A Minibinder for a Sinorhizobium Diguanylate Cyclase

A protein surface that mixes leucines, charged side chains and an exposed strand makes competing demands on a partner. Nonpolar groups gain from being covered, while polar groups must be repaid for any water they lose, and backbone hydrogen bonds form only when the chains line up. The site considered here, on a diguanylate cyclase from Sinorhizobium, presents all of these features to a 68-residue minibinder. Nothing here has been tested at the bench: the structures and all effects on binding are computed predictions.

Target sequence: MARASSLIARLEKSDEPAYAMMIDIDHFKVINDTHGHAVGDHVLQVVARTIRANLRIDDLFGRLGGEEFAIVLARQSPEDARDVAEHFLRAIRSTAIDLAHGGRLSVTASIGIATSAQPEMGLTHLLSQADVALYGAKAAGRDRVGEPISSAKRGALLEKAANI

Starting binder sequence: MEFDPEDDEVFAAFREIAAFFARRLARDSDDALEITARQYESDGGRYVYFYVNNNGKSYRVEFYKKLR

The two are predicted to dock like this:
Amino acid sequence: MARASSLIARLEKSDEPAYAMMIDIDHFKVINDTHGHAVGDHVLQVVARTIRANLRIDDLFGRLGGEEFAIVLARQSPEDARDVAEHFLRAIRSTAIDLAHGGRLSVTASIGIATSAQPEMGLTHLLSQADVALYGAKAAGRDRVGEPISSAKRGALLEKAANI
Amino acid sequence: MEFDPEDDEVFAAFREIAAFFARRLARDSDDALEITARQYESDGGRYVYFYVNNNGKSYRVEFYKKLR
């Protein structure tokens, strides 16, 4: 059985970084509570379709339970993961969702991104970093991209923690 | 058994993502996750569905990889 870490290693054999994104639809419970479960399911379908339309070959996309999505980018591009994440946010924000009774709904999402600085640590580690970044984006007010703590910031935090 | 090597790597990646998500839902479950999968190709891509049963809750996780 092949491990998912072999996929990260294969992506890194061309010296290009790998990126992960965790995406969460903002206030999805409110959408369900206000408009019903059928509208909520439609929102999920529209958002998934919007993301799929913006993927490249070999990108991995997952629609996780509820309102969460994950993306692993296999990219050889000077464009950084933040620019790609901002593009997804704009595409989701600009996509109108038609209601059965007329009218339209717009939604936003929060995205956490992470890049593989240590490919041997595997896909689970990359996703965990993206998940932490997603939590940060939601805590900062949603409808935005969050990034993980930089290596320099992490080092400074570890020095402070080493006192006790 | 006869596998396309690319299929094995993609399946493993999706399974790892599904497992990561399942752990977030189950927090401290000691129970083994029961995961079955189905896959097919459509719309220029590959879909993989994982059916996860964890602690009496079951759900479906859908994955997609663009092929063309």
């Amino acid at each position: 059985m092949a491990r998912a870490s072999s996929l990260i290693a294969r992506l890194e054999k061309s010296d290009e970084p790998a990126y992960a994104m965790m995406i969460d639809i903002d206030h999805f419970k409110v959408i369900n509570d206000t408009h019903g479960h059928a509208v909520g399911d439609h929102v999920l379908q529209v958002v998934a379709r919007t993301i799929r339309a913006n993927l490249r070959i070999d990108d991995l996309f997952g629609r996780l339970g509820g309102e969460e999505f994950a993306i692993v980018l296999a990219r050889q591009s000077p464009e950084d993961a933040r620019d790609v994440a901002e593009h997804f946010l704009r595409a989701i924000r600009s996509t109108a969702i038609d209601l059965a009774h007329g009218g339209r709904l717009s939604v936003t999402a929060s995205i956490g991104i992470a890049t593989s600085a240590q490919p041997e640590m595997g896909l689970t580690h990359l996703l965990s970093q993206a998940d932490v970044a997603l939590y940060g984006a939601k805590a900062a007010g949603r409808d935005r991209v969050g990034e993980p703590i930089s290596s320099a910031k992490r080092g400074a935090l570890l020095e402070k923690a080493a006192n006790i | 058994m006869e596998f396309d090597p690319e299929d094995d790597e993609v399946f493993a990646a999706f399974r790892e993502i599904a497992a990561f998500f399942a752990r977030r839902l189950a927090r401290d479950s000691d129970d083994a996750l029961e995961i079955t999968a189905r896959q097919y190709e459509s719309d220029g891509g590959r879909y993989v569905y994982f059916y996860v049963n964890n602690n009496g809750k079951s759900y479906r996780v859908e994955f997609y990889k663009k092929l063309r």

In the starting model, the binder's third strand pairs with the target's strand, making backbone hydrogen bonds from binder E62 to target R63 and from binder Y64 to target F61. The binder's first helix lies across target L7, L60, L64, L123 and L127, and its R24 forms salt bridges with target E68 and D131. Each round makes one or more substitutions in the best design so far and is compared with that design.

Round 1. E9P ranks about the same as the starting design. The glutamate, in the binder's first helix, rests against target R10 and forms a salt bridge with it. Proline keeps the contact but cannot pair with the charge. Elsewhere, binder E6 is no longer close to the like-charged target D58, so a loss and a gain may offset each other. The substitution is not kept.

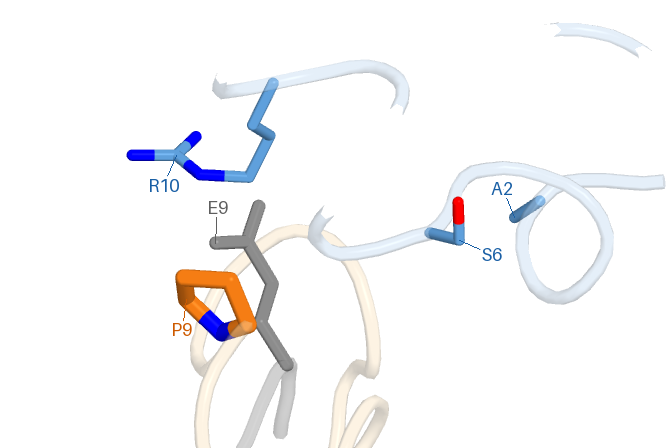
E9P beside target A2, S6 and R10, with the old side chain in gray, the new one in orange and target residues in blue. Here and below, any dashes link polar atoms that lie close in one sampled model; the description keeps to bonds found in a majority of the models.

Round 2. V61F is predicted to stabilize the complex. Both side chains project from the binder's third strand onto target L64, so the partner is unchanged. The larger aromatic ring probably covers more of the leucine than valine can. This variant becomes the best design so far.

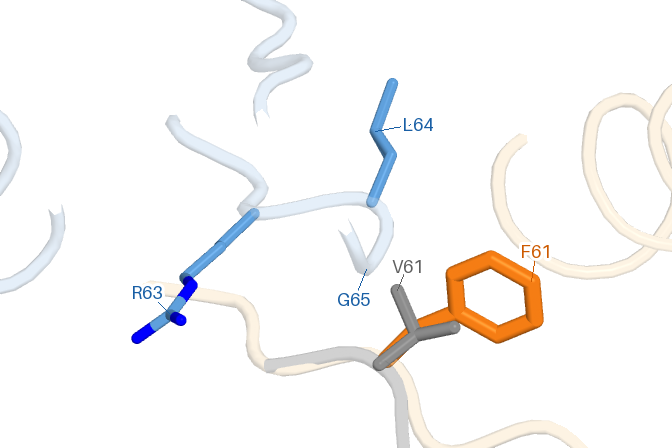
V61F with target R63, L64 and G65.

Round 3. With L25R, the design ranks better. The leucine, on the binder's first helix, only grazes target L64. Arginine donates a hydrogen bond to the backbone of that residue and forms a salt bridge with target E68, which suggests that this spot suits a long, positively charged donor. Binder E62 also gains a salt bridge with target R63, while binder F20 loses contact with target S128. The arginine is carried forward.

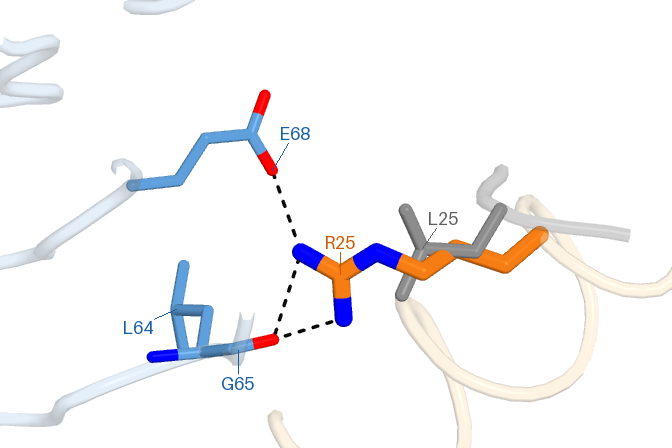
L25R with target L64, G65 and E68.

Round 4. F63Y+K66A+L67F ranks far worse. Beforehand, binder F63 lies against target G62 and L64, binder K66 touches target L55, R56 and I57 and hydrogen-bonds to the backbone of L55 and D58, and binder L67 brushes target I57. The variant cannot be placed reliably on the target, so its contacts are unknown. A hydroxyl added at a nonpolar contact and the removal of the long lysine side chain are both plausible causes, but their effects cannot be separated. All three substitutions are dropped.

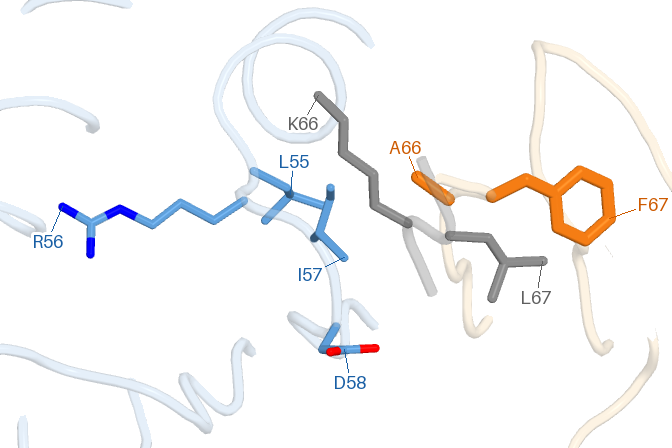
K66A and L67F, overlaid on the earlier design's pose, with target L55, R56, I57 and D58.

Round 5. F20Y leaves the ranking essentially unchanged. Either ring sits on the binder's first helix against target T124, and the added hydroxyl finds no hydrogen-bond partner on the target in this model. Binder E16 loses its contact with target A4. The best design so far retains phenylalanine.

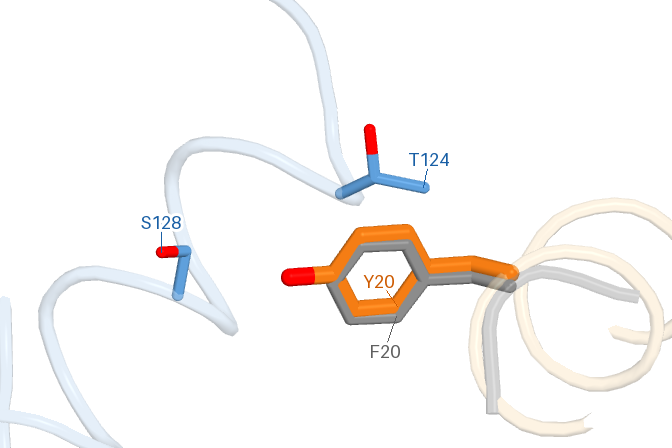
F20Y with target T124 and S128.

Round 6. Y47F+F61I+F63Y is predicted to destabilize the complex greatly. In the parent, binder Y47 on the second strand meets target R52, while binder F61 and F63 both cover target L64. No dependable binding mode emerges for the variant, and it is discarded. F63Y is shared with round 4, which casts suspicion on it without isolating it, since this variant also removes the ring gained in round 2.

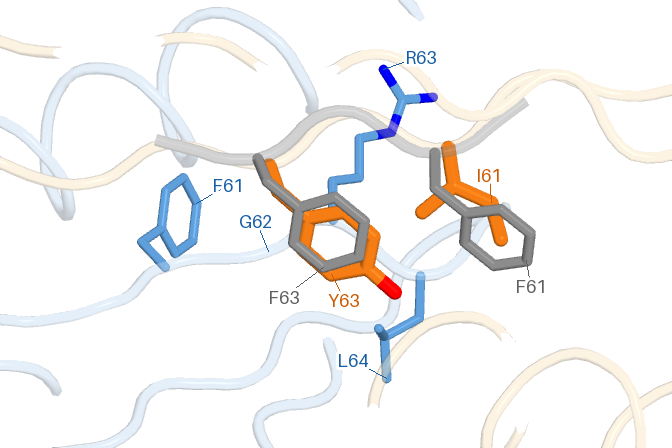
F63Y and F61I with target F61, G62, R63 and L64.

Round 7. E16D makes no appreciable difference to the ranking. Glutamate on the binder's first helix touches target A4 and T124, whereas the shorter aspartate keeps only A4. The reach to T124 appears to count for little, and the glutamate stays.

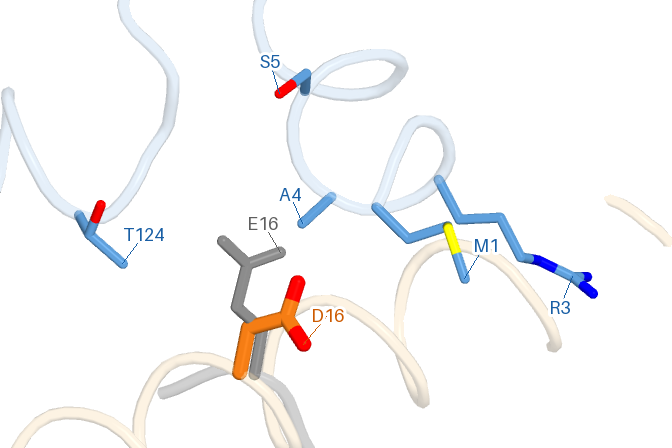
E16D with target M1, R3, A4, S5 and T124.

Round 8. G45A ranks better. Neither residue, in the binder's second strand, makes a lasting contact with the target. Elsewhere, binder E16 trades target T124 for L123 and binder F20 gains target L127 and S128, while binder E62 and K66 lose packing against target R63 and R56, respectively. Alanine restricts the backbone more than glycine and may help settle the fold, although the contacts do not establish the cause. The variant is now the best design so far.

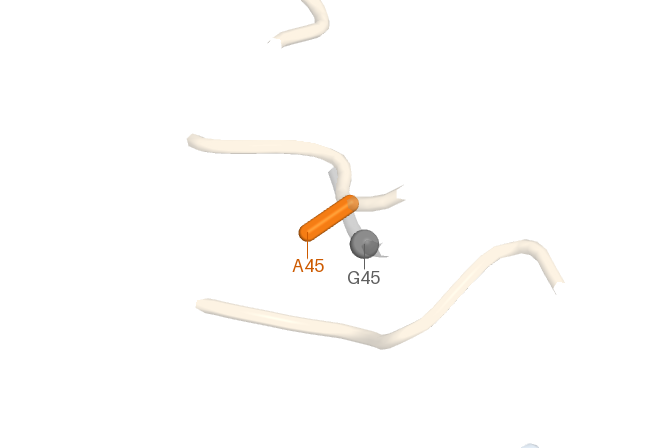
G45A, with no target residue near enough to be drawn.

Round 9. For A13H, the prediction is a strongly destabilized complex. The alanine, on the binder's first helix, lightly touches target L7, L60 and L123. Histidine presses against L7 and L60 and hydrogen-bonds to the L7 backbone, but a polar ring among leucines probably costs more in lost hydration than that bond repays. Binder K65 also loses its hydrogen bond to the backbone of target I57, and binder K66 its packing against target L55. The histidine is not adopted.

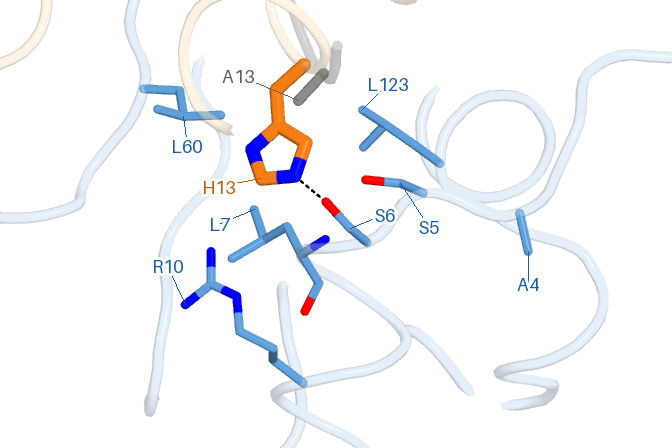
A13H with target A4, S5, S6, L7, R10, L60 and L123.

Round 10. A12V neither raises nor lowers the ranking noticeably. Alanine on the binder's first helix rests against target A4, and valine, though larger, only skims it. This position seems peripheral to the interface, and it remains alanine.

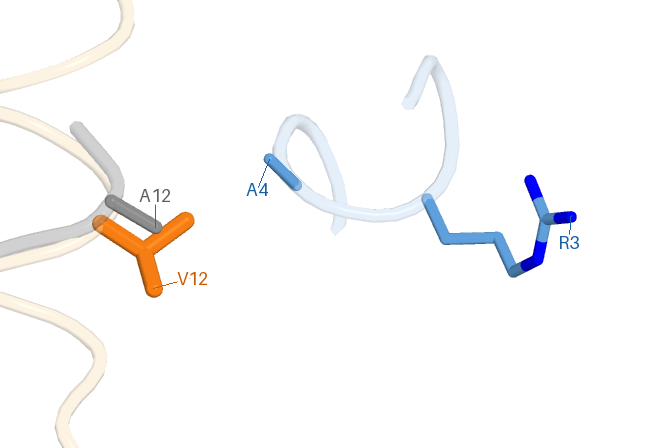
A12V with target R3 and A4.

Round 11. A13V+F21V+Y47W is predicted to stabilize the complex. On the binder's helix, V13 turns the light contacts of alanine into firm ones with target L7, L60 and L123 and also meets A4, while V21 keeps target L64 but gives up M22. On the second strand, W47 lies against target R52, which the tyrosine no longer touches steadily in the parent. Binder R24 also gains packing against target D131, and binder I17 loses target L123. Valine among leucines and an indole beside arginine are both chemically reasonable, but the credit belongs to the set, which is carried forward whole.

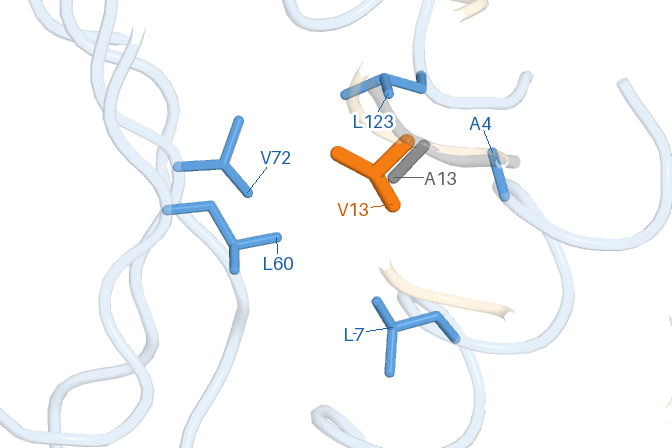
A13V with target A4, L7, L60, V72 and L123.

Round 12. The combination F14M+I17L+F61R ranks far worse. It alters nonpolar contacts across the interface: binder F14 with target L60, binder I17 with target L127, and binder F61 with target L64. The variant's position on the target is too uncertain to describe. Placing a charge against L64 is a likely liability, but the reshaped helix side chains could matter as well. None of these substitutions is retained.

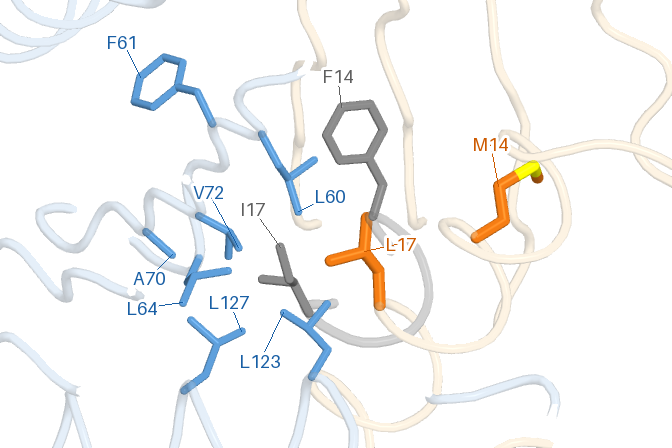
I17L and F14M with target L60, F61, L64, A70, V72, L123 and L127.

Round 13. F14Y is predicted to destabilize the complex severely. Both rings extend from the binder's first helix to target L60, so the contacts alone do not explain the drop. One possibility is that the hydroxyl is crowded, or shielded from water without a partner. Phenylalanine remains in place.

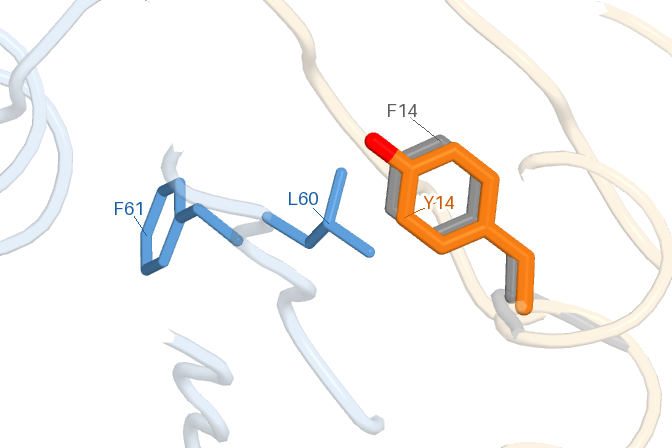
F14Y with target L60 and F61.

Round 14. E9P+F20Y+F50I ranks better. Binder P9 gives up the salt bridge with target R10 and only brushes target L7. Binder Y20 keeps the phenylalanine's contacts with target T124, L127 and S128, and now also touches and hydrogen-bonds to D131, as binder R24 loses its packing there. Position 50, in the binder's second strand, has no steady target contact before or after. E9P and F20Y were each neutral in earlier designs, so the gain could come from the newly paired hydroxyl, from F50I or from the combination. All three join the best design so far.

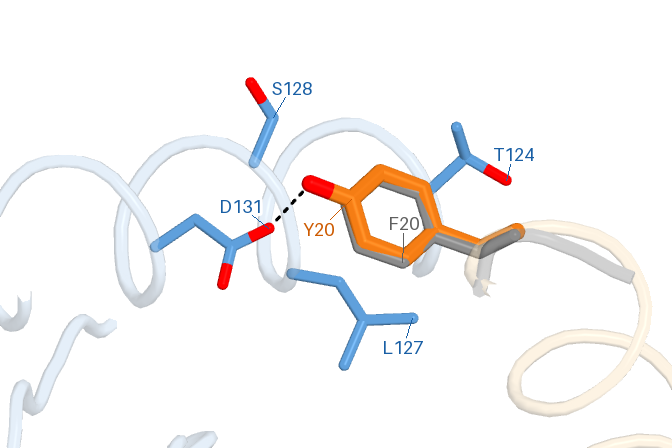
F20Y with target T124, L127, S128 and D131.

Round 15. E16T+G44E+R68S has about the same rank as its parent. Binder T16 keeps contact with target L123 but loses the glutamate's hydrogen bonds to T124. Binder loop position 44 has no steady target contact, and position 68 only grazes target I57 with either side chain. Meanwhile, binder K65 exchanges its hydrogen bond to the backbone of target I57 for a salt bridge with D58, binder P9 gains target R10, and binder V10 loses target L60. These shifts may cancel or may each be minor, and the set is not kept.

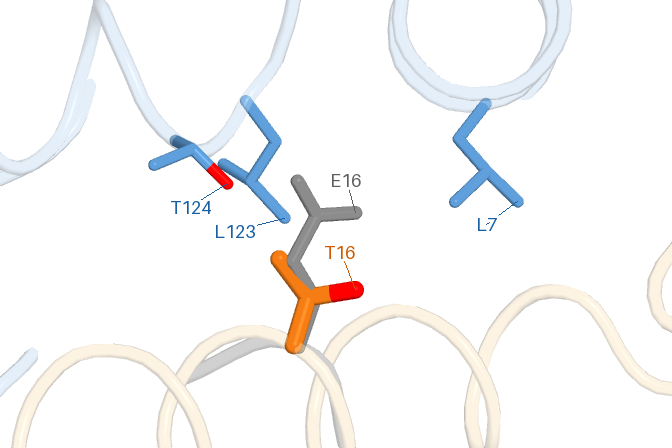
E16T with target L7, L123 and T124.

Round 16. V13W is predicted to destabilize the complex. Valine on the binder's helix nestles among target L7, L60, V72 and L123. Tryptophan keeps L60, V72 and L123 but loses L7, and binder V10 also parts from L60. Taken with round 9, this suggests a recess better suited to a compact nonpolar side chain than to a ring. Valine is retained.

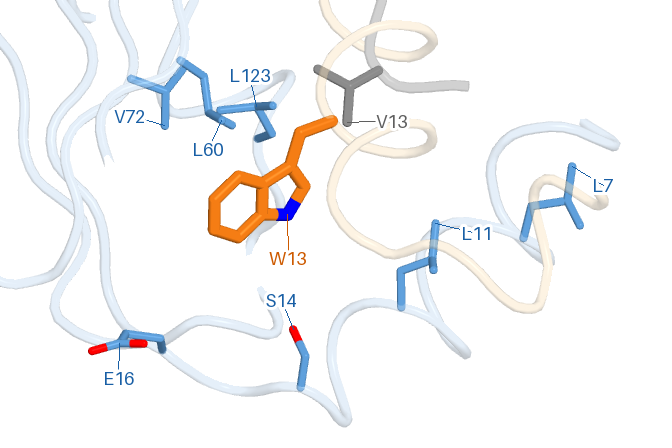
V13W with target L7, L11, S14, E16, L60, V72 and L123.

The best design overall is the one from round 14, carrying E9P+A13V+F20Y+F21V+L25R+G45A+Y47W+F50I+V61F. It ranks far better than the start, and its interface is predicted with confidence.

Final binder sequence: MEFDPEDDPVFAVFREIAAYVARRRARDSDDALEITARQYESDGARWVYIYVNNNGKSYRFEFYKKLR

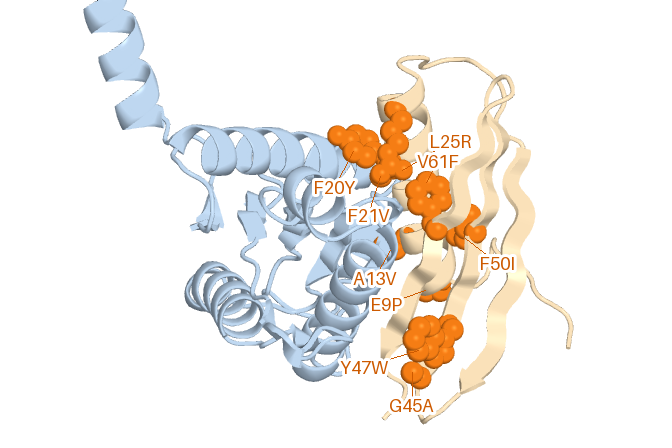
The whole final complex, with the target in pale blue, the binder in pale orange and side chains that differ from the start as orange spheres.

The predictions favor a binder that pairs a strand with the target's backbone at F61 and R63 and covers the nearby leucines with nonpolar side chains. On the binder's helix, this means a compact valine at 13, phenylalanine at 14 against target L60, and isoleucine at 17 against target L127. On its strand, phenylalanines at 61 and 63 cover target L64, helped by helix residue V21, while Y64 and K66 extend the contact to target L55.

Around this core, the predictions favor hydrogen-bond donors that reach the target's acidic residues: arginine at binder position 25 for E68 and the nearby backbone, with R24 and Y20 engaging D131. Support for Y20 and for W47 against target R52 comes only from combined substitutions. Binder positions 9, 12 and 16 tolerate the changes tried, and alanine is preferred to glycine at 45. The features to avoid are histidine or tryptophan at binder position 13, tyrosine at 14 and, less certainly, polar or charged groups at 61 and 63.